Fitting a minibinder to a DUF4252 domain

How does a small protein hold a surface that is partly greasy and partly polar? The target, a DUF4252 domain-containing protein from Bacteroidota, offers a methionine-rich helix, a loop bearing a tryptophan, and strands carrying tyrosines, with charged side chains nearby. A binder has to cover the nonpolar patches without burying polar groups that have no partner.

The target sequence is MKPIILSIYFLLATTAFTFGQGKTASQTKTMIDLYFSRYSDEPKYEVNTMGEAMVKRTNEMGMWAHPSIARIMKQVKVYKYLNFNSSAQHSEEIVSQIDKAVNKGNLYKEYFRWELNDRTSSVVYTRGKENIVTEVVYFTISAKKIHVSCYVGDNIDLESIRSLVSNK

The starting binder, 63 residues long, is MKKKKELTEEEIKYLISLAKILKHQNGNNSEIALNRVAKFIRYDYPDLSDEYVKRVIQIIRSS

All structures here are computer models, and every effect on binding is predicted from them rather than measured. Each round makes one or more changes to the parent, the best binder so far, and compares the result with it. The first parent is the starting binder, which the modelling cannot place reliably on the target.

If we introduce K39R, should we expect the binder to improve? No, expect no meaningful change. Position 39 lies in the binder's second helix, and the swap keeps its positive charge. The arginine only grazes the target's Met61, Gly62 and Met63, which seems too little to matter. The parent stays.

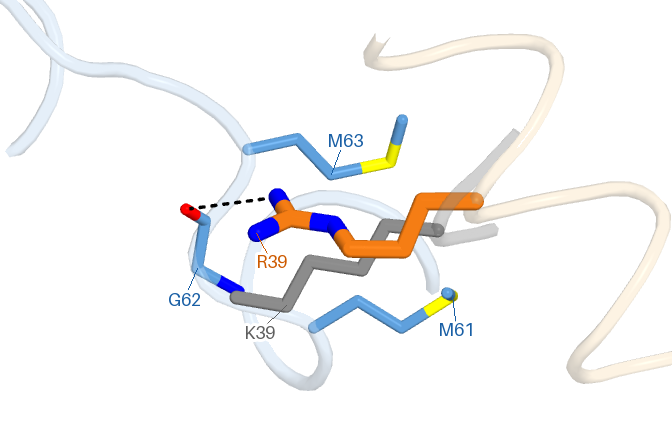
K39R beside the target's Met61, Gly62 and Met63, with the old side chain gray, the new one orange and target residues blue, as in all the close-ups. These views use one predicted model apiece and draw its polar contacts as dashes; the text counts only contacts that most of the models share.

Is predicted binding lower or higher after N28Y? Much higher. With tyrosine in this binder loop, the model now settles on a definite placement. Yet the ring just brushes the target's Met63 and Ala65, so its own contacts do not explain the gain; it may instead help shape the loop. N28Y is carried forward.

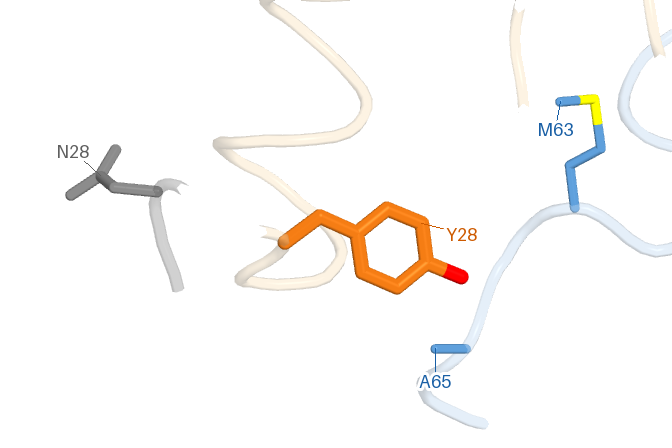
N28Y near the target's Met63 and Ala65, with the old binder laid onto the new pose.

True or false: I21Y+N26Y weakens predicted binding. True, and by a large margin. Both positions are in the binder's first helix. In the parent, Ile21 nestles among the target's Asn48, Met50, Trp64, Tyr79 and Tyr81, while Asn26 hydrogen-bonds to the backbone of target Met63 and Ala65. The variant has no dependable placement at all. Two bulky rings probably overfill these spots, though either could be the main cause, and both are dropped.

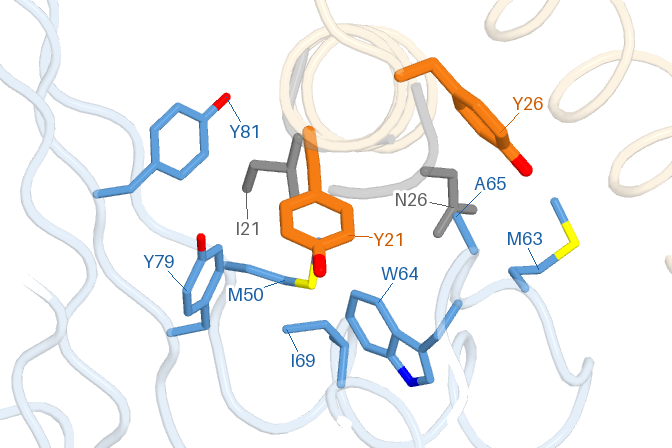
I21Y+N26Y with the target's Met50, Met63, Trp64, Ala65, Tyr79 and Tyr81.

Is the F40Y+D44E variant predicted to bind more strongly than the parent? Yes, far more strongly. In the binder's second helix, either ring at position 40 lies against the target's Met54, Arg57, Thr58, Met61 and Met63, and either acid at 44 forms a salt bridge with target Arg57. The partners are unchanged, so the reason is not evident. Glutamate's longer reach and greater liking for helices may help, as may the added hydroxyl. The pair is kept, with neither change credited alone.

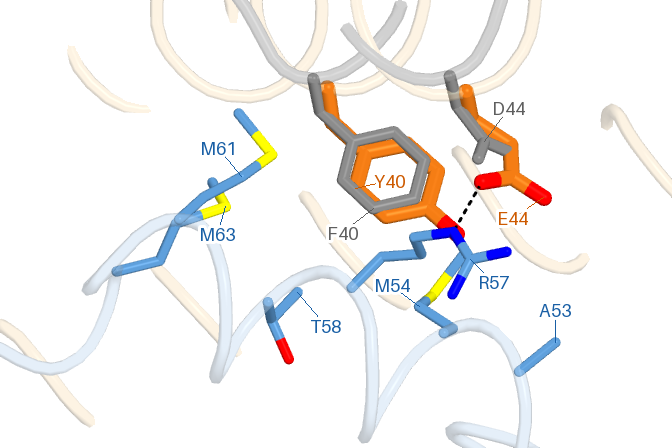
F40Y+D44E with the target's Met54, Arg57, Thr58, Met61 and Met63.

Is K20M+N26H neutral as far as predicted binding goes? No, it is highly detrimental. In the binder's first helix, Lys20 has a salt bridge to the target's Glu46, which uncharged methionine cannot keep. His26 touches target Trp64 and Ile69 but lacks the asparagine's backbone hydrogen bonds. The binder shifts, gaining some contacts while its Leu22, His24 and Gln25 each lose one. The missing polar links are a likely cause, and the parent stands.

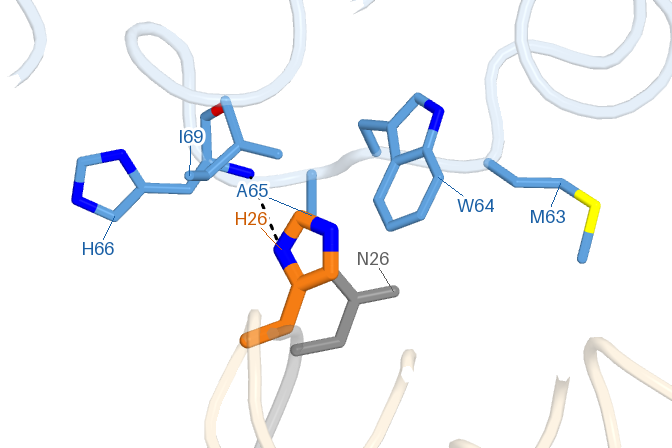
N26H with the target's Met63, Trp64, Ala65, His66 and Ile69.

Should we expect an improvement from K20R+L48V? Yes, a clear improvement is predicted. Binder Arg20 rests against the target's Glu46 and Asn48 as lysine did, although the salt bridge is no longer seen. Binder position 48, in a loop, has no lasting contact with the target as either leucine or valine. The contacts leave this gain unexplained, and both changes join the parent.

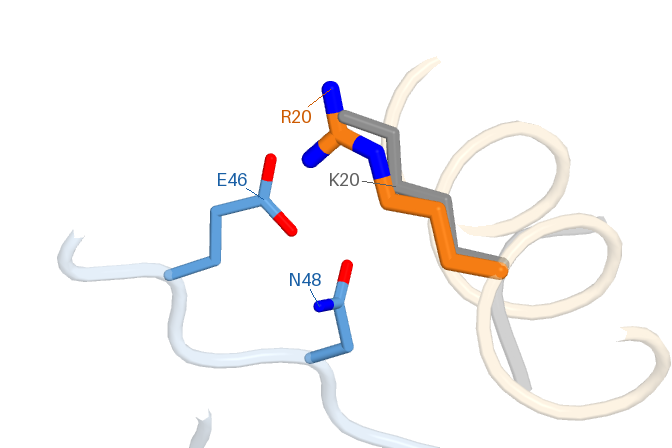
K20R beside the target's Glu46 and Asn48.

Does R20L+N26D lower or raise predicted binding? It lowers it sharply. Binder Leu20 leaves the target's Glu46 and Asn48 for its Tyr81. Binder Asp26 only skims the target loop, without the asparagine's hydrogen bonds, and binder Gln25 loses its backbone hydrogen bond to target His66. Aspartate is nearly asparagine's shape but has no side-chain NH₂ to donate to a backbone carbonyl, which plausibly contributes. Neither change is kept.

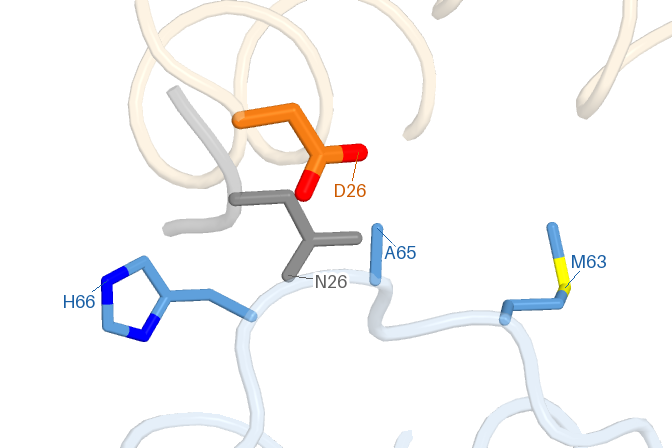
N26D near the target's Met63, Ala65 and His66, with the old binder laid onto the new pose.

True or false: Y43G+D50E is expected to make a weaker binder. True, much weaker. Tyr43, in the binder's second helix, covers the target's Arg57 and Met61 and hydrogen-bonds to its Glu60. Glycine retains only a faint touch on that methionine and tends to loosen helices; several first-helix contacts also disappear. Binder position 50, in the third helix, makes no steady contact with either acid, so the missing ring is the likelier cause. The parent is retained.

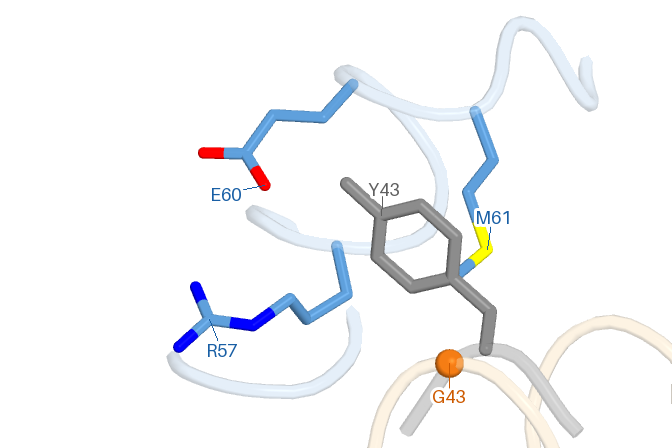
Y43G with the target's Arg57, Glu60 and Met61.

Does L22F+Y43G give a stronger predicted binder than the parent? No, a far weaker one. Phe22, in the binder's first helix, meets the target's Met63 and Trp64 just as leucine does, while Gly43 again gives up the tyrosine's hold on the target helix. Binder Lys39 picks up target Met63, but binder Tyr14, Leu18 and Arg20 each lose a contact. A second large decline with Gly43 strengthens the case for the tyrosine, though Phe22 may share the blame. Both are discarded.

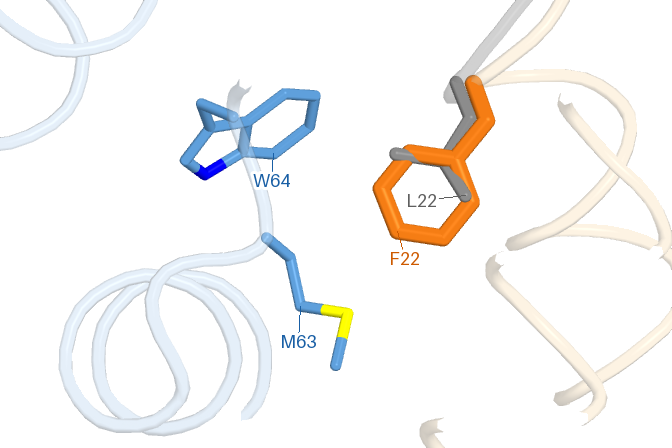
L22F with the target's Met63 and Trp64, the old binder laid onto the new pose.

Is K4V+L22F a neutral pair in the predictions? No, it is plainly detrimental. Position 4, in a loop near the binder's start, has no steady target contact before or after. Binder Phe22 keeps leucine's partners, but binder Gln25 loses its hydrogen bond to target His66, and binder Tyr40 comes off target Met61. The larger ring probably nudges its neighbours out of place, although it is not tested alone. The parent stays.

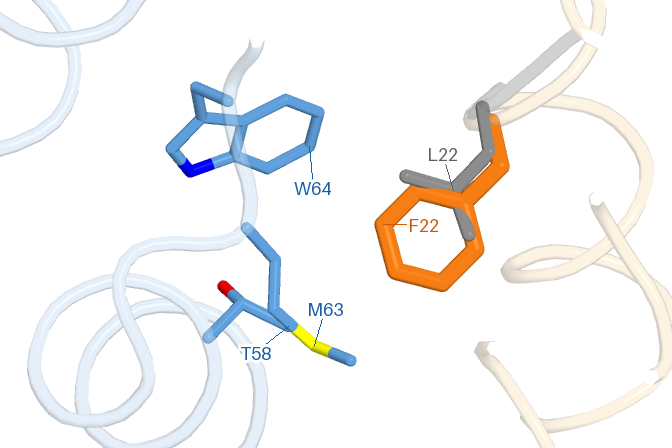
L22F with the target's Thr58, Met63 and Trp64.

If we introduce L18V, should we expect better binding? No, expect a steep decline. Leu18, in the binder's first helix, reaches the target's Met50, Met54 and Thr58. The shorter valine keeps the methionines but misses the threonine. Binder Tyr28 gains a contact with target Ala65, while binder Tyr14, Gln25 and Tyr40 each lose one. This single change suggests that being nonpolar is not enough here: leucine's length, and perhaps its better fit to a helix, also count. Leucine remains.

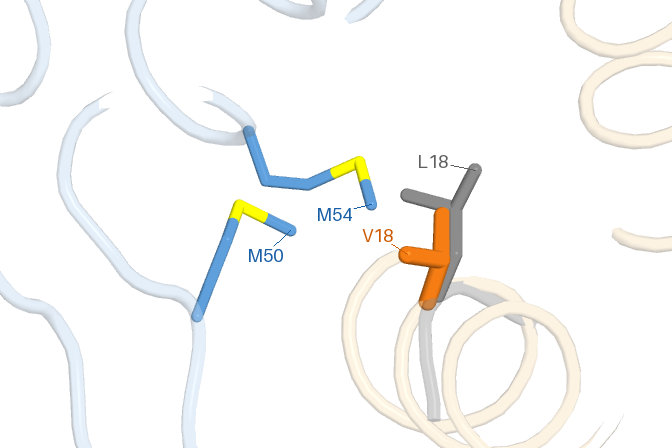
L18V with the target's Met50 and Met54, the old binder laid onto the new pose.

Is modelled binding lower or higher after L18H+R20H? Far lower. Binder His18 still touches the target's Met50 and Met54 and adds a hydrogen bond to its Thr58, while binder His20 hydrogen-bonds to target Glu46 and Asn48. Elsewhere, binder His24 trades its hydrogen bond to target Tyr81 for one to target His147, and binder Gln25 loses its link to target His66. New hydrogen bonds need not mean a better design, and a polar ring among methionines may cost more than it returns. The pair is set aside.

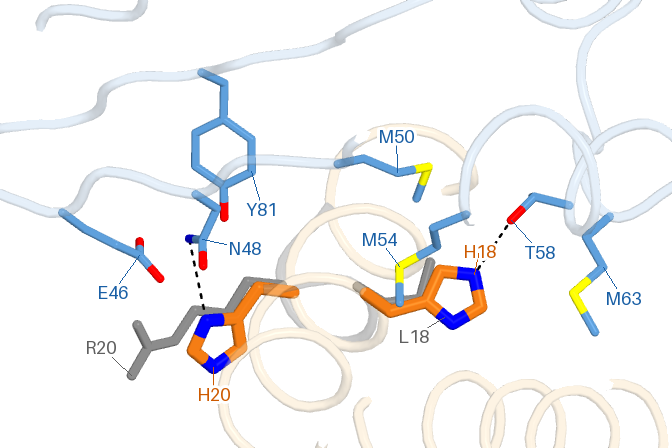
L18H+R20H with the target's Glu46, Asn48, Met50, Met54 and Thr58.

True or false: R36S makes the binder weaker. False; its predicted binding hardly shifts. Arginine and serine at this position in the binder's second helix both make only glancing contact with the target's Met63, so there is apparently little to lose. The parent keeps Arg36.

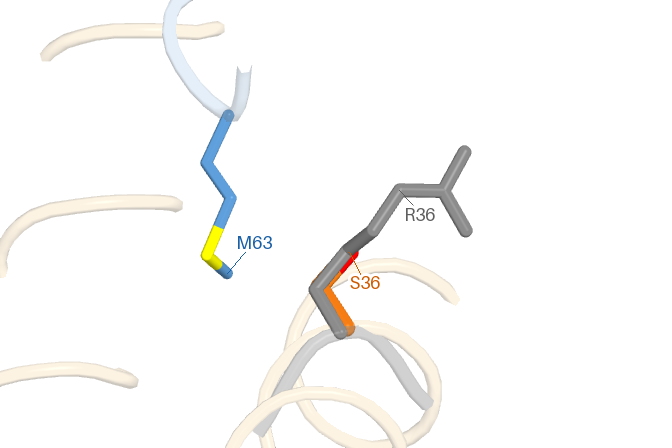
R36S near the target's Met63.

Is K39R, tried on the present parent, predicted to bind more strongly? No, the two are equivalent. Either basic side chain at binder position 39 merely grazes the target's Met61, as suits a position on the fringe of the interface. Lys39 stays.

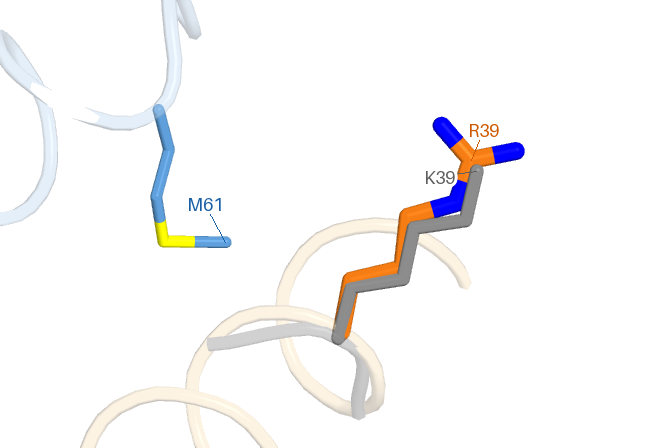
K39R near the target's Met61.

Is L18K+E44L neutral for predicted binding? No, it is severely detrimental. In the parent, Leu18 lies against the target's Met50, Met54 and Thr58, and Glu44 pairs with target Arg57. The variant cannot be placed with any confidence. It puts a charge where the target is greasy and a greasy group where it is charged, and either mismatch could be responsible. Neither change survives.

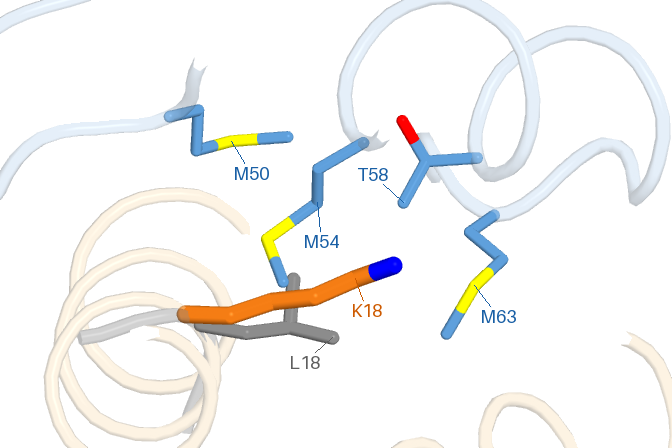
L18K with the target's Met50, Met54, Thr58 and Met63, the variant laid onto the earlier design's pose.

Should we expect R20N+Q25L to improve the binder? No, expect about the same binding. Binder Asn20 hydrogen-bonds to the target's Glu46 and Asn48, which arginine only leans against. In the same helix, Gln25 touches target Trp64 and Ile69 and hydrogen-bonds to target His66, Tyr79 and Tyr151. Leucine gives up those bonds but lies against the target's Trp64, Ile69 and Tyr79. Nonpolar contact may replace the polar links, or the two changes may offset each other. The parent is unchanged.

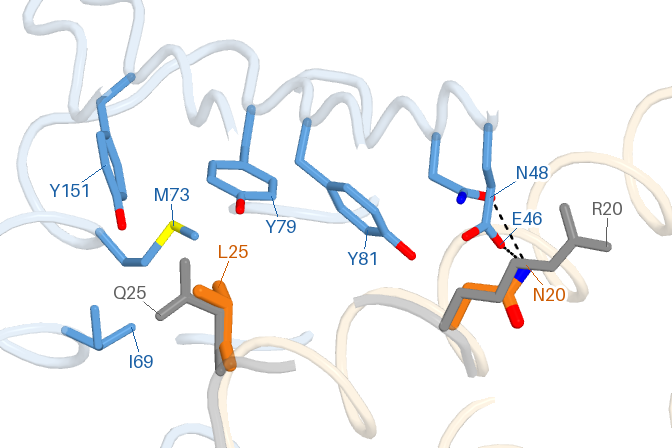
R20N+Q25L with the target's Glu46, Asn48, Ile69, Tyr79 and Tyr151.

Is predicted binding lower or higher after H24V? Neither; it is essentially the same. His24, in the binder's first helix, hydrogen-bonds to the target's Tyr81 and touches its His147. Valine keeps only nonpolar contact with the tyrosine, and binder Tyr14, Leu18 and Arg20 each lose a contact. The hydrogen bond thus seems dispensable, and such scattered losses do not always signal a decline. His24 is retained.

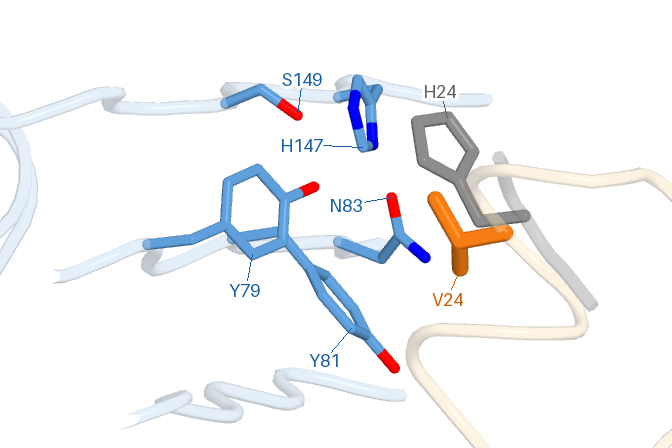
H24V with the target's Tyr79, Tyr81 and His147.

True or false: L18P+L22F reduces predicted binding. True, and greatly. Of leucine's partners, binder Pro18 keeps only the target's Met54, and proline, lacking a backbone NH, tends to disrupt a helix. Binder Phe22 now reaches the target's Met50, Met54 and Thr58 as well as its Trp64, but binder Ile21 loses that tryptophan. The ring appears to move into the vacated space without making up for the damage. The parent stands.

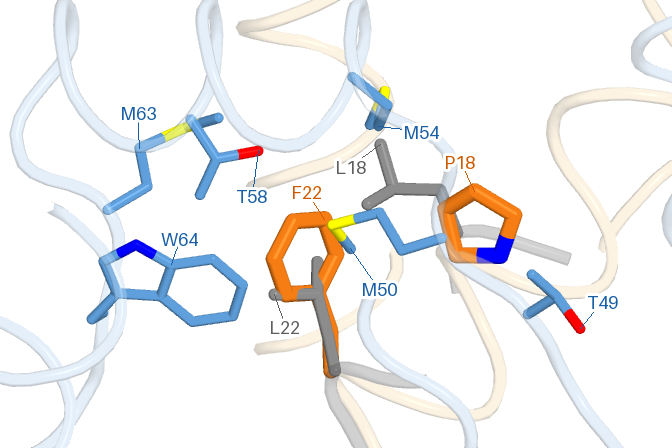
L18P+L22F with the target's Met50, Met54, Thr58 and Trp64, the old binder laid onto the new pose.

Is Q25M+R36E a stronger predicted binder than the parent? No, it is about equal. Binder Met25 forgoes glutamine's hydrogen bonds and settles among the target's Trp64, Ile69, Met73 and Tyr79, again suggesting that this pocket accepts a nonpolar side chain. Binder Glu36, despite its reversed charge, just skims target Met63 as arginine does. Neither change is adopted.

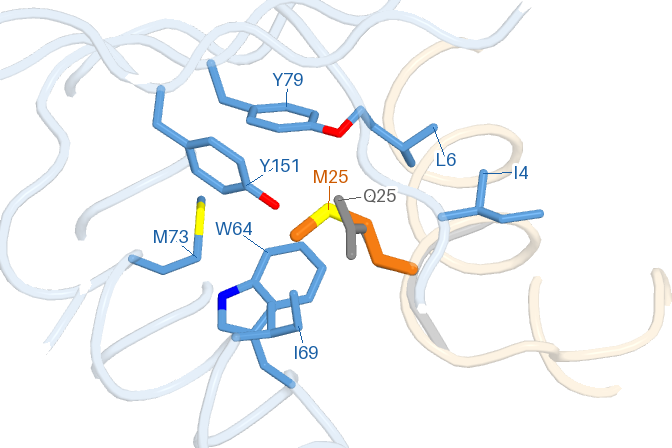
Q25M with the target's Trp64, Ile69, Met73, Tyr79 and Tyr151.

The best design overall carries K20R+N28Y+F40Y+D44E+L48V. Its modelled interface is confident, and it is predicted to bind far better than the starting binder.

Its sequence is MKKKKELTEEEIKYLISLARILKHQNGYNSEIALNRVAKYIRYEYPDVSDEYVKRVIQIIRSS

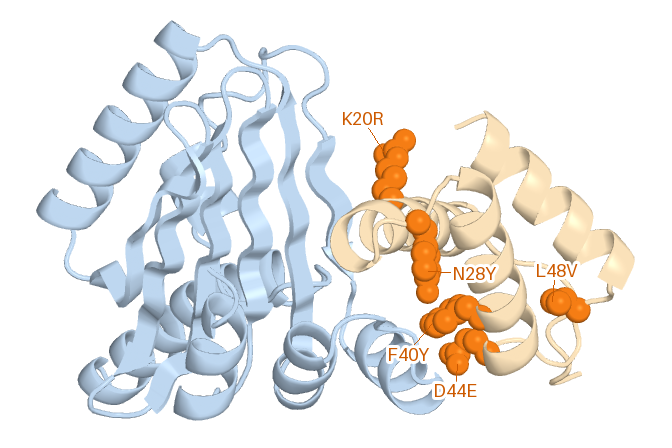
The whole final complex, with the target pale blue, the binder pale orange and the side chains that differ from the start as orange spheres.

What, then, does this target want? The predictions favor a first binder helix with well-fitted aliphatic side chains: Leu18 against the target's Met50, Met54 and Thr58, Ile21 among its Met50, Trp64 and strand tyrosines, and Leu22 beside its Met63 and Trp64. The evidence is firmest for Leu18, where even valine alone is costly. They also favor Asn26, whose amide hydrogen-bonds to the target loop's backbone, although its replacements all come with a second change. Tyrosine at binder loop position 28 brings a large predicted gain despite little direct contact.

On the second binder helix, the predictions favor Tyr40 and Tyr43 over the target's Arg57 and Met61, with Glu44 supplying a salt bridge to that arginine. Binder position 20, facing target Glu46 and Asn48, does well with arginine, and asparagine appears workable. There is more freedom at binder positions 24, 36 and 39, and at 25, which seems to accept leucine or methionine as well as glutamine.

The things to avoid, going by the predictions, are a shorter, polar, charged or helix-breaking residue at binder position 18, bulky rings at 21 and 22, replacing Asn26, stripping the ring from 43, and probably removing the acid at 44.